# Side-chain chemistry at a nanobody interface with PPIL2

The cyclophilin-type domain of human PPIL2, a RING-type E3 ubiquitin-protein ligase, poses a problem of mixed chemistry. Aromatic and aliphatic side chains lie beside charged residues and exposed loop backbone, so a binder that covers the nonpolar surface must also accommodate polar groups that would otherwise face water. Here, variants of a 119-residue nanobody are compared in rounds, each against the best design so far, called the parent. All structures are predicted, and the outcomes are calculated from their interfaces, not measured.

Target sequence: KKGYVRLHTNKGDLNLELHCDLTPKTCENFIRLCKKHYYDGTIFHRSIRNFVIQGGDPTGTGTGGESYWGKPFKDEFRPNLSHTGRGILSMANSGPNSNRSQFFITFRSCAYLDKKHTIFGRVVGGFDVLTAMENVESDPKTDRPKEEIRIDATTV

Starting nanobody: EVKLVESGGGLVQPGGSLRLSCAASGFTLEILLSGWYRQTPGKQRDLVADIDIDGSIRYGDSVKGRFTISRDNTKNTVYLQMNSLKPEDTAVYYCARLVTDLGYFYRYWGQGTQVTVSS

In silico complex, binder last:
């Protein structure tokens, strides 16, 4: 069963399709965090041109964020899901089975991330917005966007 | 200590060739992506070419067909062969490595090497 979430960013809307049938716990975490406004006002603290854009940390530092349940949860790897292509929605982590709230969206195929990060969705609308996000210049040392890229609200 | 050292830059005539090298030392982490970027004053660093851990290669549109990226894993070195150079290729060229450690992504840059194409 598919889920749908819209991220309302200061660069425009991104429409996400979630793989609720394949990665149910990861999708539940994301949807419930959206419903409790957990991502409202959070930034994409890291954007690496030609790789990924990462966000979902309310502290904005890259070291914060928590799952809906307040503890890390297991990876949900599926052989039929790959980081192939632009717009793949996947969980950031700090090693095996350490999913919390941070996520990234690919700018290009990153198949070498398969079986290391849970893929739980994809961008289905707003690729022009994703391009606008990628084109924001980032600090080469930290990869932090020089202009803030922010989620203002989410719609489930 | 992670270190990237570029070499091979210099002054060359239009139509000439240069070969850039980027030797890496101190890398114990898994290298996901290695590449070359270039920068002119007042602009951001633009992709010239990269090669990922699986061997997939991408080129910037303006250099496709003229530049070739390659690597030698035994020397931990990445190369950029630049042929048919044009004045618009004049820039500081940086090598970069994207690595991973416990799920975190880190990007390291060299200090840059100047390439100047002029008659």
């Amino acid at each position: 069963k598919k889920g749908y979430v819209r991220l309302h960013t200061n660069k425009g809307d991104l429409n996400l399709e979630l793989h609720c049938d394949l990665t149910p716990k990861t999708c539940e975490n994301f949807i419930r965090l959206c419903k409790k406004h957990y991502y409202d006002g959070t930034i994409f603290h890291r954007s690496i041109r030609n790789f990924v854009i990462q966000g979902g940390d309310p502290t904005g530092t890259g070291t914060g964020g928590e799952s809906y349940w307040g503890k890390p949860f297991k990876d949900e790897f599926r052989p039929n899901l790959s980081h192939t292509g632009r717009g793949i929605l996947s969980m950031a982590n700090s090693g095996p089975n350490s999913n919390r709230s941070q996520f990234f969206i690919t700018f290009r195929s990153c198949a070498y991330l398969d079986k290391k990060h849970t893929i739980f969705g994809r961008v289905v609308g707003g690729f022009d917005v994703l391009t606008a996000m990628e084109n924001v210049e980032s600090d080469p040392k930290t990869d932090r966007p020089k202009e803030e890229i922010r989620i203002d609200a989410t719609t489930v | 200590e992670v270190k990237l050292v570029e070499s091979g830059g210099g002054l060359v005539q239009p139509g000439g060739s240069l070969r850039l090298s980027c030797a890496a030392s101190g890398f114990t982490l898994e290298i996901l992506l290695s590449g070359w970027y270039r920068q002119t004053p007042g602009k951001q660093r633009d992709l010239v070419a990269d090669i990922d851990i699986d061997g997939s290669i991408r080129y910037g549109d303006s250099v496709k067909g003229r530049f070739t990226i390659s690597r030698d894993n035994t020397k931990n070195t990445v190369y950029l062969q630049m042929n048919s150079l044009k004045p618009e290729d004049t820039a500081v060229y940086y090598c970069a490595r994207l690595v991973t450690d416990l799920g975190y992504f880190y990007r390291y840059w060299g200090q840059g090497t100047q390439v100047t194409v002029s008659s």

Numbering runs sequentially along each chain and follows no antibody scheme. Residues belong to the nanobody unless identified as the target's.

## The flanks of CDR3 and neighbouring CDR2

Following L102G and R107Q in round 1, the complex is predicted to be about equally stable. Glycine keeps the backbone hydrogen bond to target G95, which requires no side chain. Glutamine still rests against target I48 but gives up arginine's salt bridge to target D143. The starting design remains the parent.

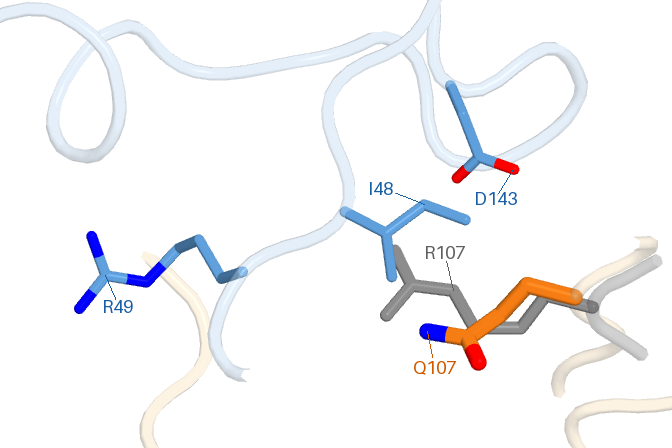
R107Q beside target I48, R49 and D143, with the old side chain gray, the new one orange and target residues blue. Throughout, dashed lines are the polar contacts of just the one model drawn; the text counts only contacts that most of the models share.

The bottom line on F105E, in round 2, is far poorer predicted binding. Phenylalanine sits among target F51, F104, L113 and H117. Glutamate keeps the backbone bond to target R46 and hydrogen-bonds to target H117, but loses target F104. The likely cost is placing a charge in a largely nonpolar pocket, and the edit is dropped.

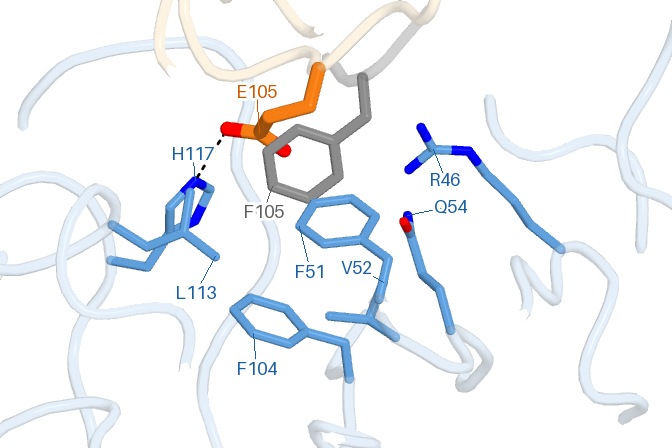
F105E among target R46, F51, F104, L113 and H117.

Versus the parent, round 3's combination of I53P, D54R and L98V is predicted to bind better. Proline retains contact with target Y112 and valine with target F51, while position 54 stays peripheral. The gains appear in CDR1, where L32 reaches target F51 and L113, and L33 reaches target F51. The smaller valine may make room for them, although no edit is isolated. All three are carried forward.

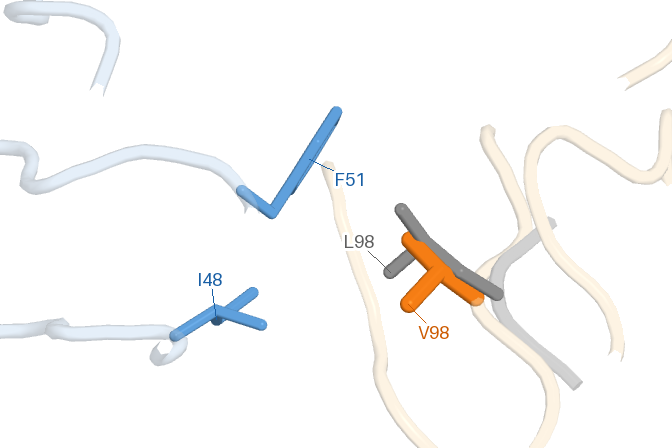
L98V beside target I48 and F51.

## The tip of CDR3

In round 4, L102G seems to bind about as strongly as the parent in the model. Leucine lies against target S94 and bonds through its backbone to target G95, whereas glycine here only grazes that loop. These contacts apparently contribute little, and the parent stands.

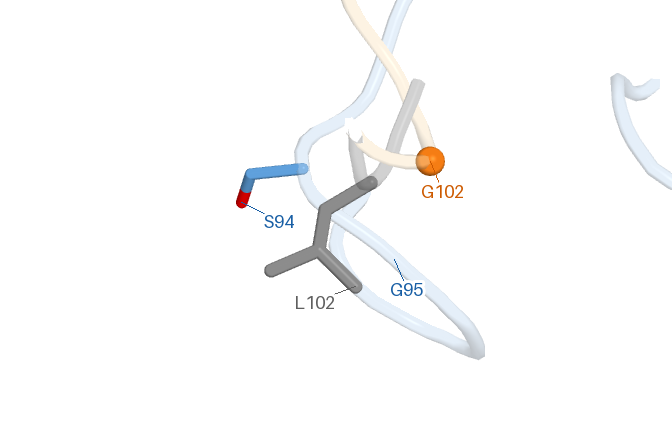
L102G beside target S94 and G95.

Following Y104Q in round 5, computed stability is essentially unchanged. Tyrosine's contact with target S94 gives way to hydrogen bonds with target H45, R46, Q54, Q102 and the G62 backbone. Meanwhile, the nanobody's L102, R107 and W109 each lose a polar contact, perhaps offsetting the gain. The edit is not kept.

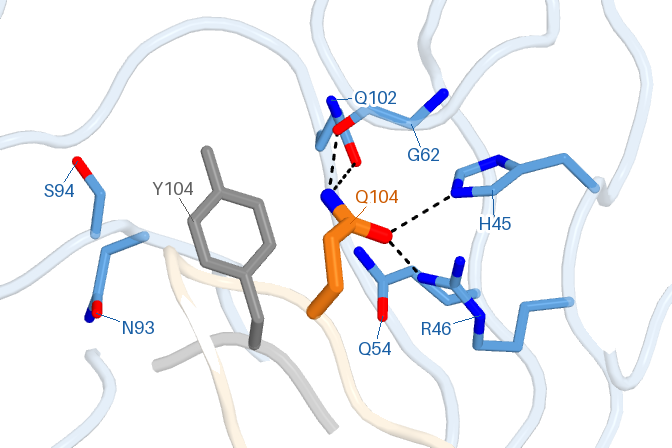
Y104Q with target H45, R46, Q54, G62, S94 and Q102.

For L102H, in round 6, the verdict is slightly improved predicted binding. Histidine preserves the backbone bond to target G95 without leucine's packing against target S94. Elsewhere, L33 gains contact with target R108 and R107 loses its salt bridge. These shifts do not clearly explain the small advantage, but H102 enters the parent.

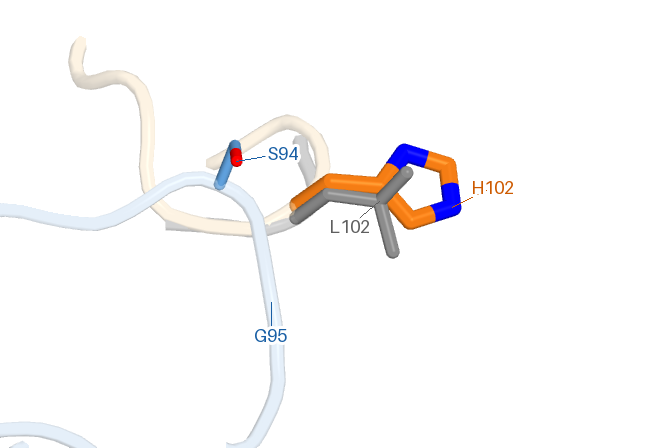
L102H beside target S94 and G95.

## Polar and peripheral positions across the three loops

Against this parent, round 7's E30A, D50E and Y104N are predicted to bind far worse. Alanine forfeits the salt bridge to target K116, while the longer E50 keeps the one to target R108. Asparagine leaves target S94 for much the same polar network that glutamine reached in round 5, and framework residues Y37 and Q44 lose hydrogen bonds. The penalty cannot be assigned to one edit, and none is retained.

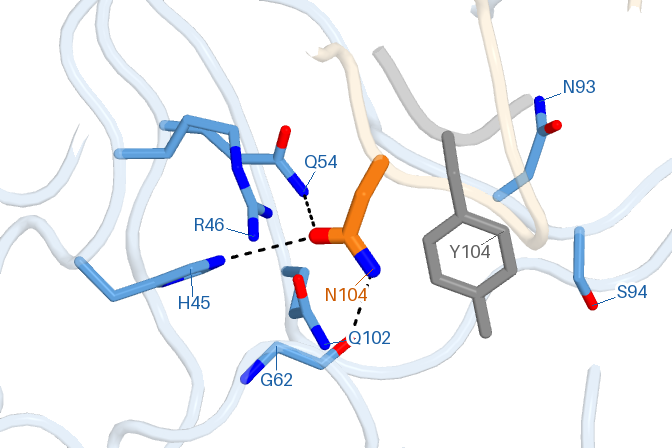
Y104N with target H45, R46, Q54, G62 and S94.

The round 8 variant, H102G with Y104Q, appears to match the parent in predicted affinity. Glycine maintains the backbone bond to target G95, and glutamine trades packing against target S94 for a hydrogen bond to the backbone of target N93. The exchange looks even, and the parent is unchanged.

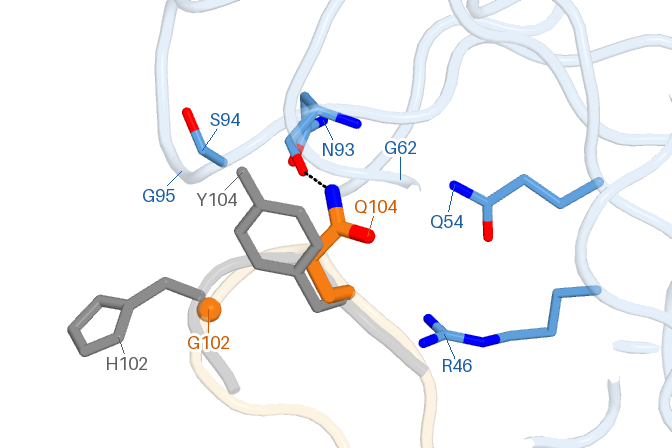
Y104Q and H102G near target N93, S94 and G95.

After R54Y and R58F in round 9, the modelled complex is about as stable as before. Tyrosine lies against target A111 and Y112 but lacks arginine's hydrogen bond to the target A111 backbone. Phenylalanine removes a positive charge near target R108, along with the contacts to target N50. Reduced repulsion may balance the lost bonds. Neither edit is adopted.

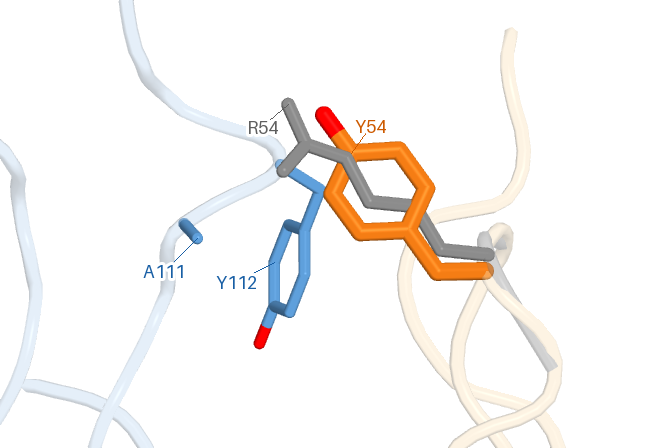
R54Y beside target A111 and Y112.

The net result of Y104R in round 10 is that predicted binding is unaffected. Arginine only brushes target N93 and S94, which suggests that tyrosine's packing there is dispensable. The parent keeps Y104.

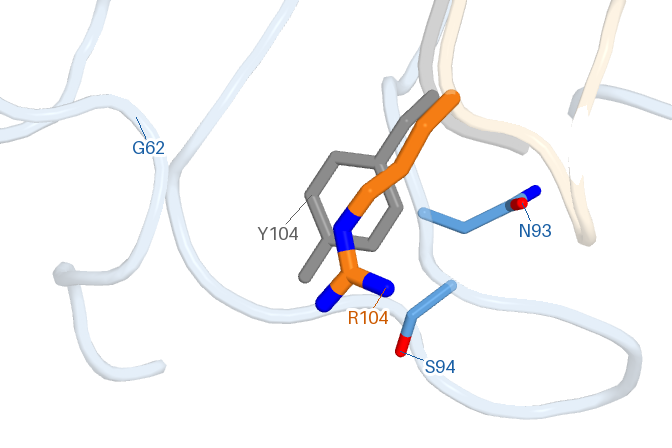
Y104R near target G62, N93 and S94.

Compared with the parent, E30D with R107A in round 11 is expected to bind equally well. The shorter aspartate loses the salt bridge to target K116. Alanine still touches target I48 and bonds through its backbone to target D143, but loses the bond to target R49. Neither lost interaction seems essential, and the parent stays.

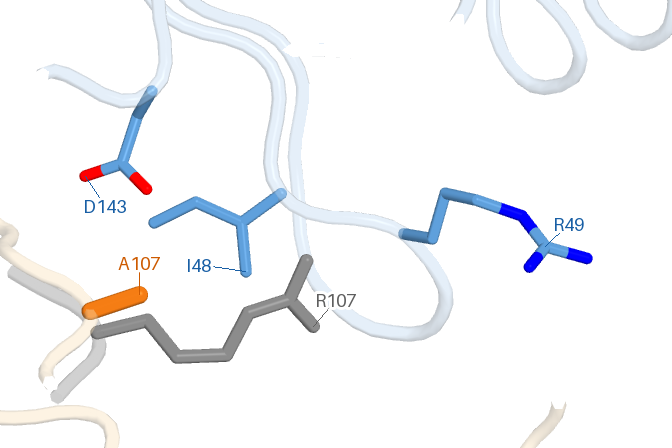
R107A beside target I48, R49 and D143.

In round 12, P53V, H102N and Y106W together seem to leave computed binding strength where it was. Valine meets target Y112 as proline does, and tryptophan remains as marginal to the interface as tyrosine. Asparagine adds contacts with target S94, possibly offset by L32 and L33 withdrawing from target F51. These edits are set aside.

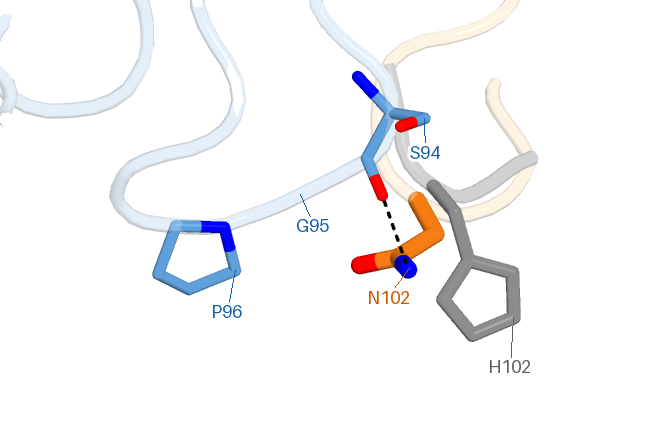
H102N beside target S94, G95 and P96.

## CDR3 and CDR2 opposite the target's loops

Following Y104Q and R107Q in round 13, the complex is predicted to be more stable. Q104 exchanges contact with target S94 for a bond to the target N93 backbone. Q107 stays against target I48, and a side-chain hydrogen bond to target D143 replaces arginine's bonds to target R49 and D143. Each edit has appeared earlier without benefit, so the gain may depend on their pairing or on this parent. Both are carried forward.

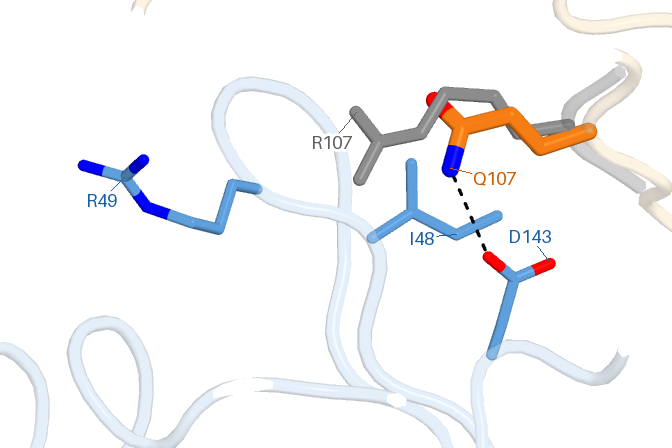
R107Q with target I48, R49 and D143.

For H102S in round 14, the upshot is no appreciable change in predicted binding. Serine holds the same backbone bond to target G95, consistent with a contact that many side chains can support. Histidine remains in the parent.

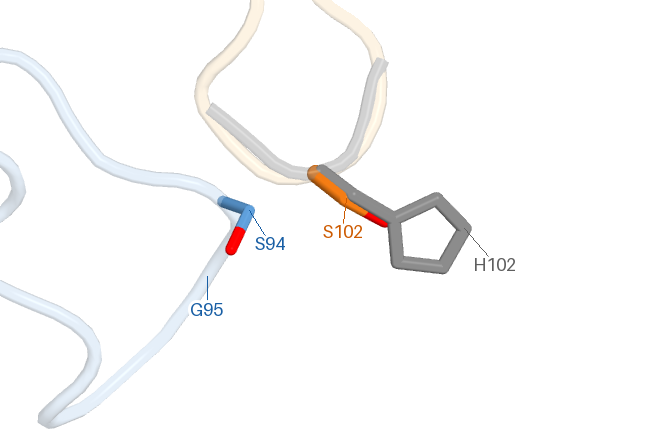
H102S beside target S94 and G95.

Relative to the parent, Q107K in round 15 is predicted to bind worse. Lysine keeps contact with target I48 but bonds to target D143 only through its backbone, forming no salt bridge despite its charge. Losing glutamine's side-chain bond may contribute, as may contacts lost by L33, Y37 and R45. Q107 is retained.

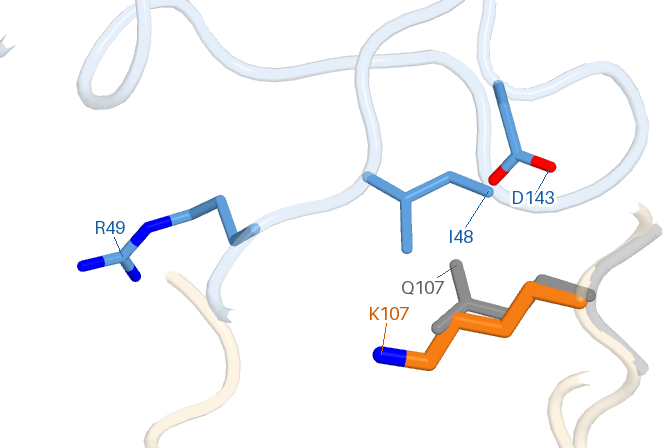
Q107K beside target I48, R49 and D143.

In round 16, D50A appears from the prediction to bind less strongly than the parent. Aspartate forms a salt bridge with target R108, whereas alanine makes no lasting contact, and framework bonds to target R49 and N50 also disappear. The carboxylate plausibly eases the close approach of the nanobody's R58 to target R108 as well. D50 stays.

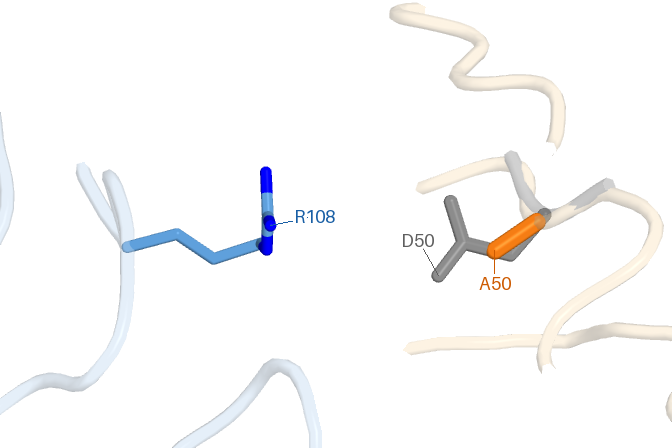
D50A beside target R108.

## The whole interface

The best design is the round 13 variant, which carries I53P, D54R, L98V, L102H, Y104Q and R107Q. It is predicted to bind far better than the start, and its interface is modelled with confidence.

Final nanobody: EVKLVESGGGLVQPGGSLRLSCAASGFTLEILLSGWYRQTPGKQRDLVADIDPRGSIRYGDSVKGRFTISRDNTKNTVYLQMNSLKPEDTAVYYCARVVTDHGQFYQYWGQGTQVTVSS

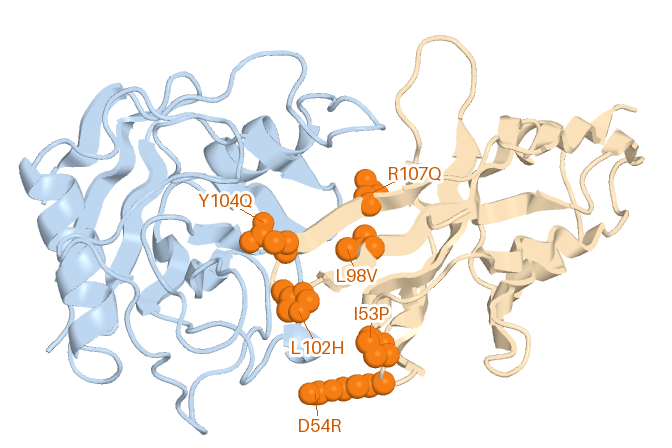
The final complex, with the target pale blue, the nanobody pale orange and side chains that differ from the start as orange spheres.

The predictions favour a nonpolar centre. Aromatic F105 occupies the pocket formed by target F51, V52, F104, L113 and H117, while L32, L33, P53 and V98 together cover target F51, Y112 and L113. Around this centre, they favour aspartate at 50 opposite target R108, and a pair of neutral glutamines at 104 and 107 facing target N93 and D143. Framework residues extend the interface to target R49, N50 and P140, although no edit tests them directly.

Position 102 binds mainly through its backbone and tolerates varied side chains, with histidine slightly ahead of leucine. Extra hydrogen bonds at 104 bring no predicted gain by themselves. The changes to avoid, on these predictions, are a carboxylate at 105, removal of the acid at 50, lysine in place of glutamine at 107, and the combination of E30A, D50E and Y104N.